# Recognition of a clostridial ABC transporter-related protein by a nanobody

The target was an ABC transporter-related protein from Clostridia, possibly a single domain of it.

Target sequence: MIEVVNVKKSFENRELFECKNLTFEKRGLYIVKGPNGCGKTTFLKMLFGKDKEYSGRIHNLFKKNIMLPQQPYFFKGSVEYNLALALSHERLKSAQEVLKMFGVPIKANINQLSAGQRQLVSFLRAFCIPSDVLFLDEPDSFLDKDVKEFVYKLIEDEAQKRCIIVVTHHQGAALKGNVIRFENGQIIKEGELYK

Starting nanobody, numbered sequentially: EVQLVESGGGVVQPGGSLRLSCAASGFTLSDSFNYWYRQAAGIERELIASIYTSGKAYYVDSVKGRFTISRDNSENTMYLQMNSLRAEDTGLYYCTALLAGGDDDPGGIYAYWGQGTLVTVSS

Here is the predicted structure of the unmutated complex.
């Protein structure tokens, strides 16, 4: 689990947000919502342990943490090459089947893909790695409606097996889970599941 | 155990119709992502149609308007209705399902395949 206790985050000596008490359980879906520029990506990086510049305490007890960042990095080469660097043989095979289902050319150079195709590749690269917690920063960006629905279904089902923390701005199909809201510089867990 | 069993293949004249069935056991078909592949002699398997958990269908251009994928959740069975068949539709037809791994297998997605059913379109 992750425990957040009396955290305050500042940027250029101005308070960006605070979170008094928040717990992310061993399993479940957590949906981080708030206006653009409120610090959602920064908060995700803090939970992951990538951003350590804050007061208070974040105690992340998860052993295996995987993140899909807002700006995923790709190595020069094919789609298949990029997946093989991160995934075991069996997981690579699974990811390739999903990509084929959506018509993504697995032998193509990564730079030849559309933004939506690259997003699906990066999502599968993160999703298919076994982890205790999965951090997803706008996993649905650039995806068309059908691919979005597929990704959302995978996320919802997977949240029964591990902790998933997702930042998303929008819904063609709304995710069901625990809502974490940025409101007037405060991070608050809503008392009931969304939807 | 997970199984997919195709049936309904056969010999048909050009312009004819066939309905393929894919009976699933060991899992609930509607909780998975399902699709049909075909393989002509000397050619790699090609995806032809998909049906998502929502029930929405997707088709490659070569079969769009002629083939219809559907699912009967009460029978745990997927279908491929093939109309206006052509000689180039001849091949071995496979059904496939993508299943999530179990509770102790996070991030697992697995493809399961049937044995295939032969469709021959000839005059």
């Amino acid at each position: 689990m992750i425990e957040v206790v009396n955290v305050k985050k500042s940027f250029e000596n101005r308070e960006l947000f605070e979170c008094k008490n928040l717990t992310f359980e061993k399993r479940g879906l957590y949906i981080v919502k708030g206006p653009n520029g409120c610090g959602k990506t920064t908060f995700l990086k803090m939970l992951f342990g990538k951003d350590k510049e804050y007061s208070g305490r974040i105690h992340n007890l998860f052993k295996k943490n995987i993140m899909l960042p807002q700006q995923p990095y790709f190595f020069k080469g094919s789609v298949e090459y990029n997946l093989a660097l991160a995934l075991s043989h069996e997981r690579l095979k699974s990811a390739q089947e999903v990509l084929k289902m959506f018509g993504v050319p697995i032998k193509a150079n990564i730079n030849q893909l559309s933004a939506g195709q690259r997003q699906l590749v990066s999502f599968l690269r993160a999703f298919c790695i076994p982890s205790d917690v999965l951090f997803l920063d706008e996993p649905d960006s650039f995806l068309d409606k059908d691919v979005k629905e597929f990704v959302y279904k995978l996320i919802e089902d997977e949240a029964q097996k591990r902790c998933i923390i997702v930042v998303t701005h929008h819904q063609g199909a709304a995710l069901k889970g625990n809502v974490i809201r940025f409101e007037n510089g405060q991070i608050i867990k809503e008392g009931e599941l969304y939807k | 155990e997970v199984q997919l069993v195709e049936s309904g293949g056969g010999v048909v004249q050009p312009g004819g119709s066939l309905r393929l069935s894919c009976a699933a056991s060991g899992f609930t078909l509607s909780d998975s992502f399902n699709y049909w592949y075909r393989q002509a002699a000397g050619i790699e398997r090609e995806l032809i149609a998909s049906i998502y958990t929502s029930g929405k269908a997707y088709y490659v251009d070569s079969v769009k308007g002629r083939f219809t994928i559907s699912r009967d959740n009460s029978e745990n069975t997927m279908y491929l209705q093939m109309n206006s068949l052509r000689a180039e539709d001849t091949g071995l037809y496979y059904c496939t399902a993508l299943l999530a791994g179990g509770d102790d297998d996070p991030g697992g997605i697995y493809a399961y395949w049937g044995q295939g059913t032969l469709v021959t379109v000839s005059s």

All structures and outcomes were computed, so each verdict reflects a predicted interface rather than a measurement.

## Mutant 1

The binder received leucine in place of Pro106 and serine in place of Gly108, both in CDR3. Pro106 had rested against target Pro130 and Arg162, its backbone hydrogen-bonded to Arg91, which Gly108 grazed. So altered, the binder was predicted to bind less readily than the starting design, which remained the template. Leu106 kept proline's contacts and added target Lys161, while Ser108 only brushed Arg91, leaving the decline unexplained.

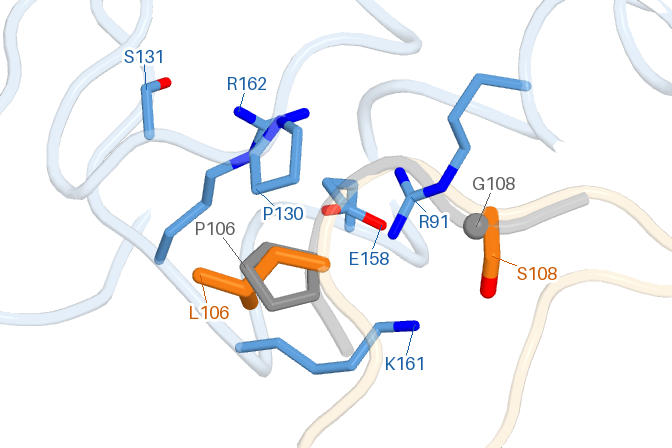
Leucine in place of Pro106 and serine in place of Gly108 near target Arg91, Pro130 and Arg162, with old side chains gray, new ones orange and target residues blue. Here and below, any dashes link polar atoms that lie close in one sampled model; the description keeps to bonds found in a majority of the models.

## Mutant 2

This mutant put tyrosine in place of Gly101, leucine in place of Asp103, alanine in place of Asp105 and glutamate in place of Gly107. Gly101 had hydrogen-bonded to target Lys161, which Asp103 skimmed; Asp105 had salt-bridged target Arg91, and the Gly107 backbone had bonded to Arg91 and Glu158. With these changes, predicted binding weakened greatly. No reliable pose emerged; perhaps the loop needed its glycines to fit.

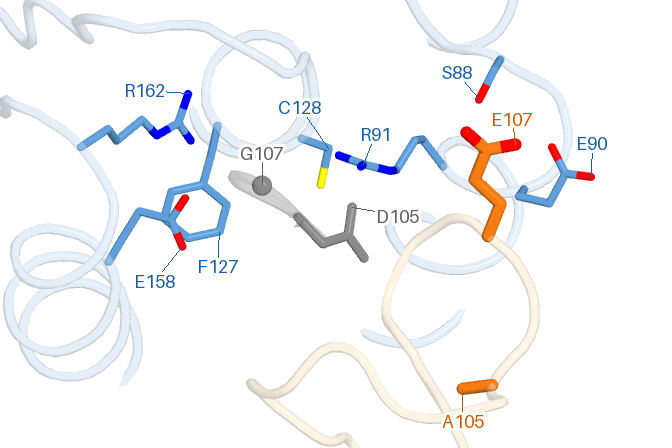
Glutamate in place of Gly107 and alanine in place of Asp105, laid onto the template's pose near target Arg91 and Glu158.

## Mutant 3

Isoleucine went in place of Tyr52, tyrosine in place of Leu98 and isoleucine in place of Gly107. Tyr52, in CDR2, had lain against target Phe102 and Asp146, Leu98 against Val98 and Met101, and Gly107 had bonded to Arg91 and Glu158. The nanobody ended up a far weaker predicted binder. It could not be placed confidently, and crowding at position 107 was one possible cause.

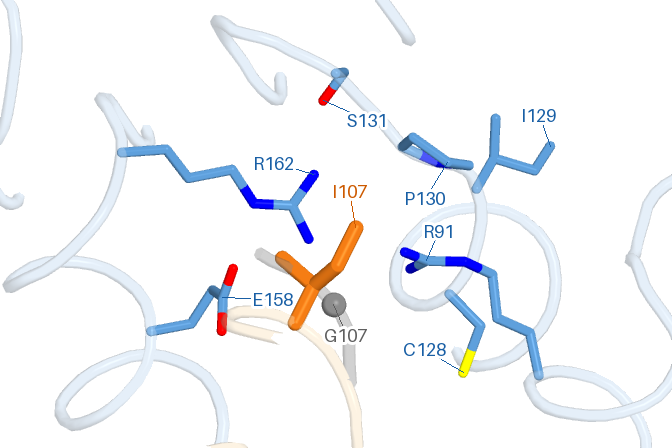
Isoleucine in place of Gly107 near target Arg91, Cys128 and Glu158.

## Mutant 4

The sole change was leucine in place of Gly108, which had grazed target Arg91 and Lys161. The modelled mutant engaged the target less tightly than the template did. Leu108 settled against target Glu90 and Arg91, but binder Asp105 and Gly107 lost their bonds to Arg91. Those losses apparently outweighed the gains, which included hydrogen bonds to target Glu149 and Lys161.

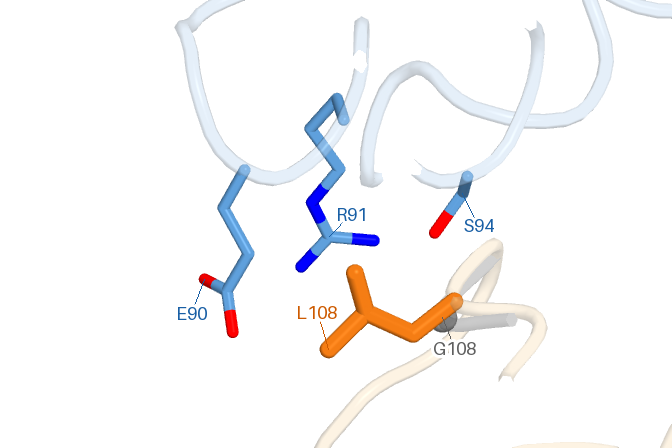
Leucine in place of Gly108 near target Glu90, Arg91 and Ser94.

## Mutant 5

The binder took glutamine in place of Asp105, phenylalanine in place of Pro106 and glutamate in place of Gly108. All three originals had touched target Arg91, the glycine only faintly. The combination seemed strongly unfavorable to predicted binding. Without a trustworthy pose, no single change could be blamed.

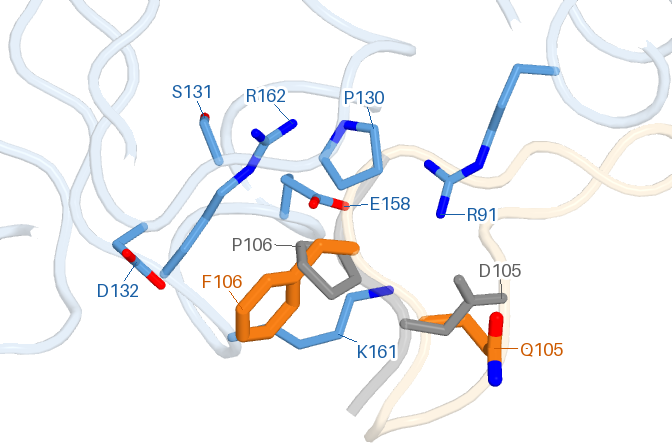
Phenylalanine in place of Pro106 and glutamine in place of Asp105 near target Arg91, Pro130 and Arg162.

## Mutant 6

Arginine stood in place of Lys56, the CDR2 salt-bridge partner of target Asp146, and glutamate in place of Gly101, whose backbone had bonded to target Lys161. The binder was now expected to bind less readily. Arg56 kept the bridge but approached the target's positive Lys145, while Glu101 lost the backbone bond. Either could have contributed.

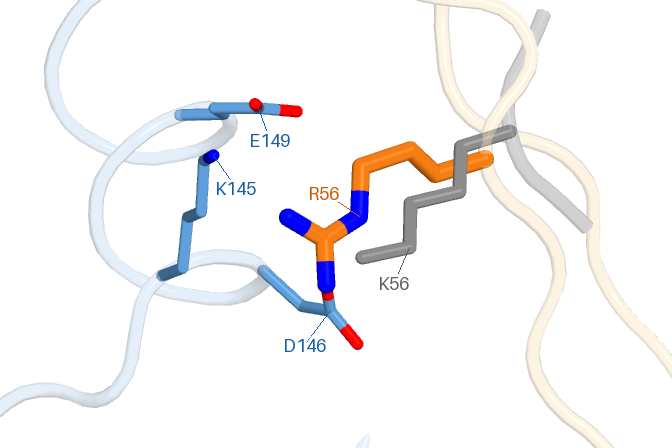
Arginine in place of Lys56 near target Lys145, Asp146 and Glu149.

## Mutant 7

This mutant combined arginine in place of Lys56, lysine in place of Tyr58 and isoleucine in place of Pro106. On the target, Lys56 had paired with Asp146, Tyr58 had skimmed Met101, and Pro106 had met Arg91, Pro130 and Arg162. With these changes, computed binding strengthened, and the mutant became the template.

Arg56 bridged target Asp146 and Glu149, Lys58 also bridged Asp146, and Ile106 added contact with target Lys161. Better charge pairing with the acidic patch plausibly helped, although no change was isolated.

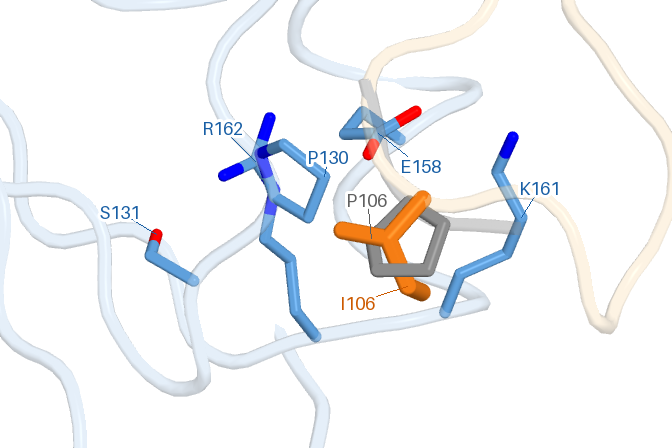
Isoleucine in place of Pro106 near target Pro130, Lys161 and Arg162.

## Mutant 8

Asparagine in place of Phe33 and phenylalanine in place of Ile109 accompanied two reversions, lysine in place of Arg56 and proline in place of Ile106. Phe33, in CDR1, had leaned on target Glu149, Phe150 and Lys153, and Ile109 on target Val98, Phe127 and Leu154. The result was a much weaker predicted binder. No dependable pose was found; making one hydrophobic contact residue polar and enlarging another may have disrupted both sites.

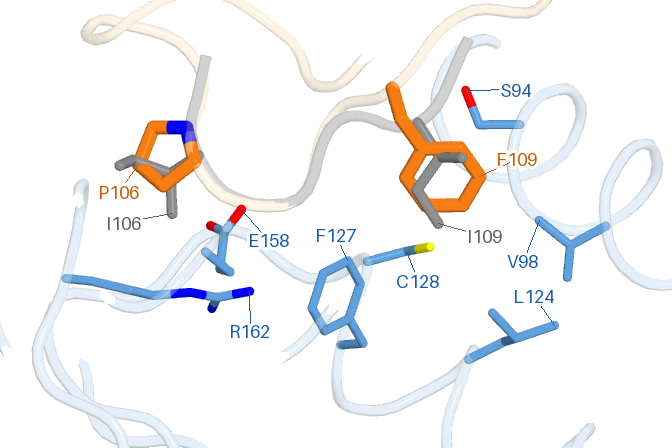
Phenylalanine in place of Ile109 and proline in place of Ile106 near target Val98, Phe127 and Arg162.

## Mutant 9

The changes were asparagine in place of Asp31, glycine in place of Tyr35, threonine in place of Tyr52 and leucine in place of Gly108. On the target, Asp31 had grazed Lys153 and Asp157, Tyr35 had covered Met101, Tyr52 had met Asp146 and Glu149, and Gly108 had brushed Arg91. This mutant was predicted to engage more tightly than the template, and replaced it.

Thr52 hydrogen-bonded to target Glu149, and binder Phe33 traded target Lys153 for Phe102. Leu108 again met target Glu90 and Arg91 as the Asp105 salt bridge disappeared. Since that leucine alone had been unfavorable, the gain probably depended on its companions or the altered template.

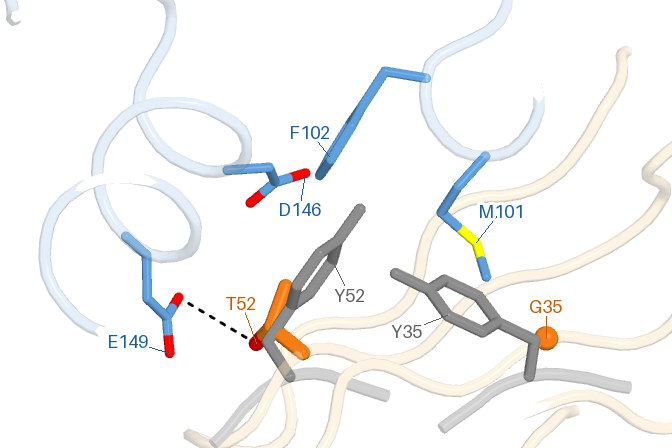
Threonine in place of Tyr52 and glycine in place of Tyr35 near target Met101, Phe102, Asp146 and Glu149.

## Mutant 10

The binder received serine in place of Phe33, leucine in place of Thr52 and tyrosine in place of Lys58. Phe33 had nestled against target Phe102 and Phe150, Thr52 had bonded to Glu149, and Lys58 had skimmed Asp144 and Asp146. In the model, this set appeared highly unfavorable to binding. Ser33 retained only Phe150, and binder residues 52 to 54 lost hydrogen bonds to Glu149, suggesting damage to both aromatic and polar recognition.

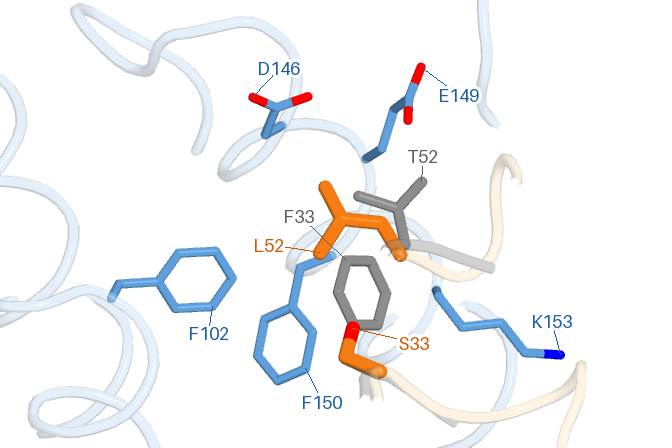
Serine in place of Phe33 and leucine in place of Thr52 near target Phe102, Glu149 and Phe150.

## Mutant 11

Arginine went in place of Asp103 and lysine in place of Tyr110, which had only grazed target Lys161 and Glu90, respectively. The binder was now predicted to bind more readily and became the template. Neither new side chain gripped the target, but binder Gly107 regained its bond to target Arg91, and Asn31 met target Lys153. The benefit may have been indirect.

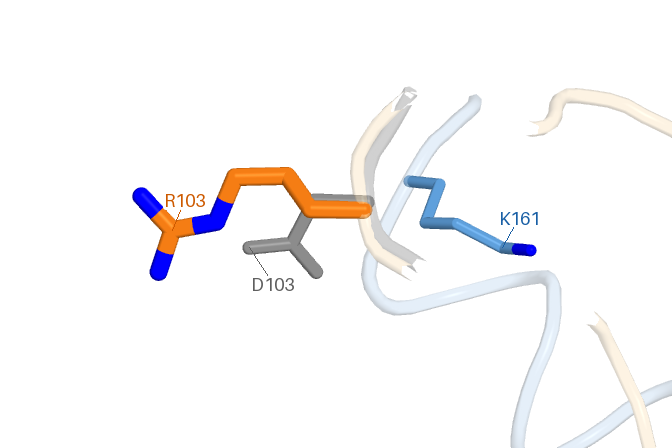
Arginine in place of Asp103 near target Lys161.

## Mutant 12

This mutant had lysine in place of Phe33, aspartate in place of Arg56 and glutamate in place of Ile106. On the target, Phe33 had contacted Met101, Phe102 and Phe150, Arg56 had bridged Asp146 and Glu149, and Ile106 had rested on Pro130, Lys161 and Arg162. With these charges introduced, modelled binding weakened sharply.

Lys33 kept its neighbors and even bridged Asp146, but Asp56 lost both bridges, and Glu106 lost its packing and lay near target Glu158. Setting acids against an acidic surface was a likely cost.

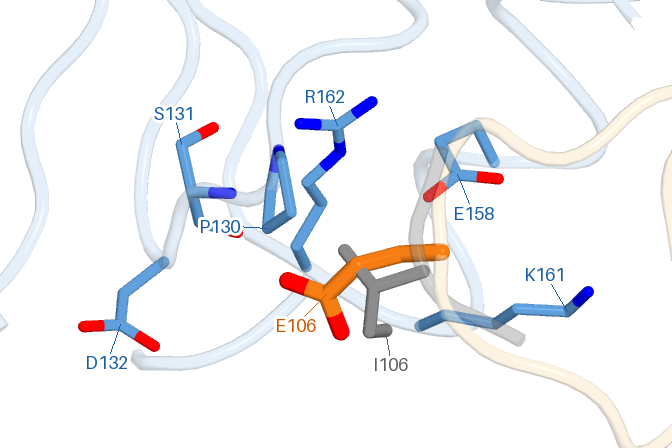
Glutamate in place of Ile106 near target Pro130, Glu158 and Arg162.

## Mutant 13

Methionine stood in place of Leu99, a CDR3 residue without steady target contact. The nanobody ended up a stronger predicted binder and was carried forward. Met99 merely brushed target Leu154, and binder Thr52 lost its bond to target Glu149, so the contacts did not explain the gain.

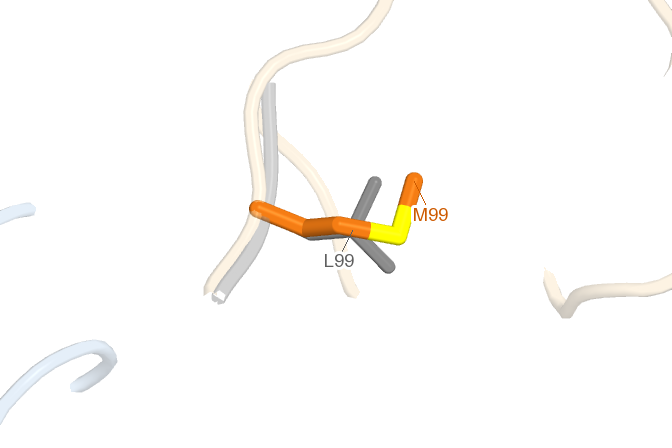
Methionine in place of Leu99, with no target residue near enough to draw.

## Mutant 14

The binder took asparagine in place of Phe33, serine in place of Ala100, aspartate in place of Arg103 and alanine in place of Lys110. Only Phe33 had made substantial contact, with target Phe102, Glu149 and Phe150. The mutant was computed to engage far less tightly than the template. Its pose was uncertain, but loss of the aromatic ring was a reasonable suspect.

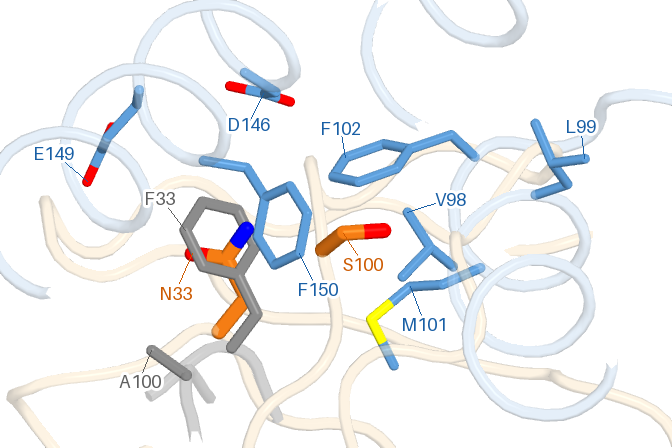
Asparagine in place of Phe33 and serine in place of Ala100, laid onto the template's pose near target Met101, Phe102 and Phe150.

## Mutant 15

Starting residues returned: tyrosine in place of Gly35, lysine in place of Arg56, tyrosine in place of Lys58 and proline in place of Ile106. Gly35 had grazed target Met101, Arg56 and Lys58 had bridged the target's acidic patch, and Ile106 had met target Pro130, Lys161 and Arg162. The reversions seemed very unfavorable to predicted binding.

Tyr35 regained Met101, but the bridges vanished, Pro106 missed Lys161, and binder Phe33 left target Phe102 and Glu149. The lost charge pairing probably mattered.

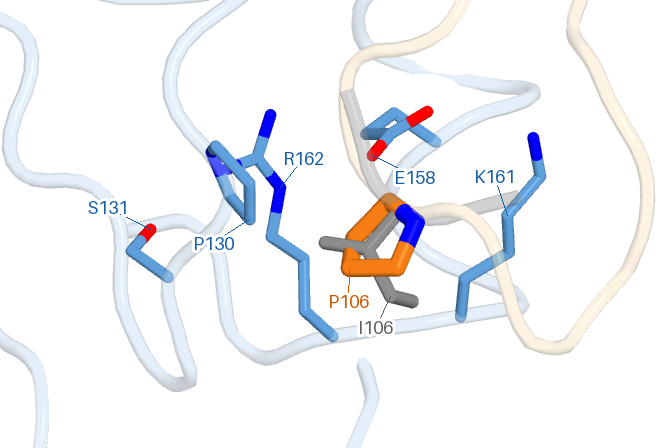
Proline in place of Ile106 near target Pro130, Lys161 and Arg162.

## Mutant 16

Leucine went in place of Thr52, which had touched target Asp146, and glycine in place of Leu108, which had lain against target Glu90 and Arg91. The binder was expected to bind less readily, and the template stood. Leu52 reached target Glu149 and binder Asp105 recovered its salt bridge, but Gly108 made little contact and binder Thr53 lost its backbone bond to Glu149. Because glycine had earlier outperformed leucine at 108, Leu52 was the likelier cause, though the template had since changed.

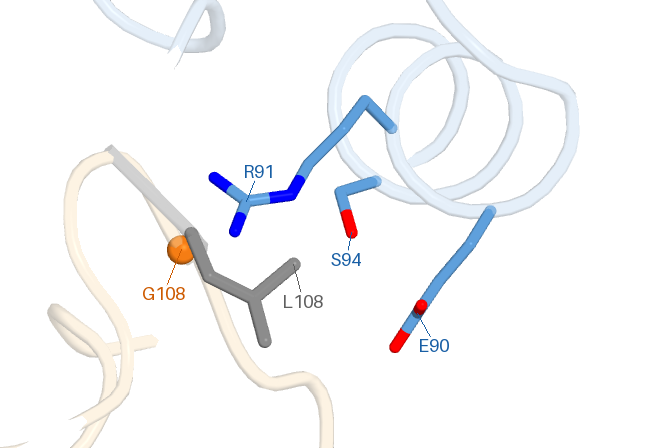
Glycine in place of Leu108 near target Glu90, Arg91 and Ser94.

## What the predictions favored

Mutant 13 was the best design, accumulating the changes of mutants 7, 9, 11 and 13. Its interface was confidently modelled, and its predicted binding far exceeded that of the start.

Final sequence: EVQLVESGGGVVQPGGSLRLSCAASGFTLSNSFNGWYRQAAGIERELIASITTSGRAKYVDSVKGRFTISRDNSENTMYLQMNSLRAEDTGLYYCTALMAGGRDDIGLIKAYWGQGTLVTVSS

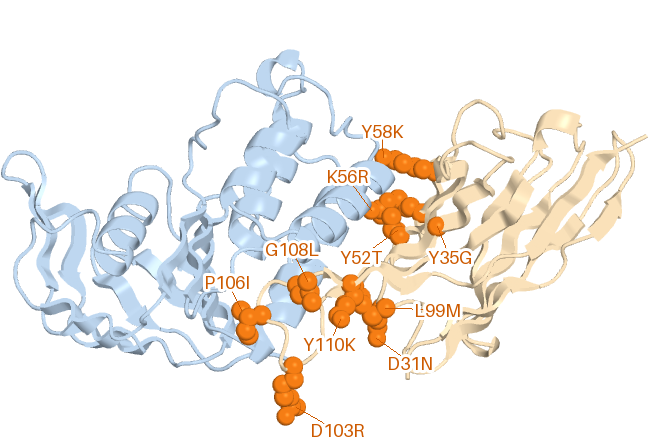
The final complex, with the target pale blue, the binder pale orange and side chains differing from the start as orange spheres.

The predictions favored a hydrophobic center: binder Phe33 against target Phe102 and Phe150, Leu98 against target Val98 and Met101, and Ile109 against target Val98, Phe127 and Leu154. Beside it, the target's acidic Asp144, Asp146 and Glu149 suited positive side chains at binder positions 56 and 58 and small hydroxyl-bearing residues at 52 to 54. In CDR3, the favored loop offered backbone hydrogen bonds to target Arg91, Glu158 and Lys161, with glycine at 101 and 107 and isoleucine at 106. Methionine at 99 was the only change predicted to help on its own.

The predictions argued against replacing binder Phe33, adding side chains at 101 or 107, and putting leucine at 52 or acids at 56 and 106, although each of these cautions rested on mutants carrying several changes.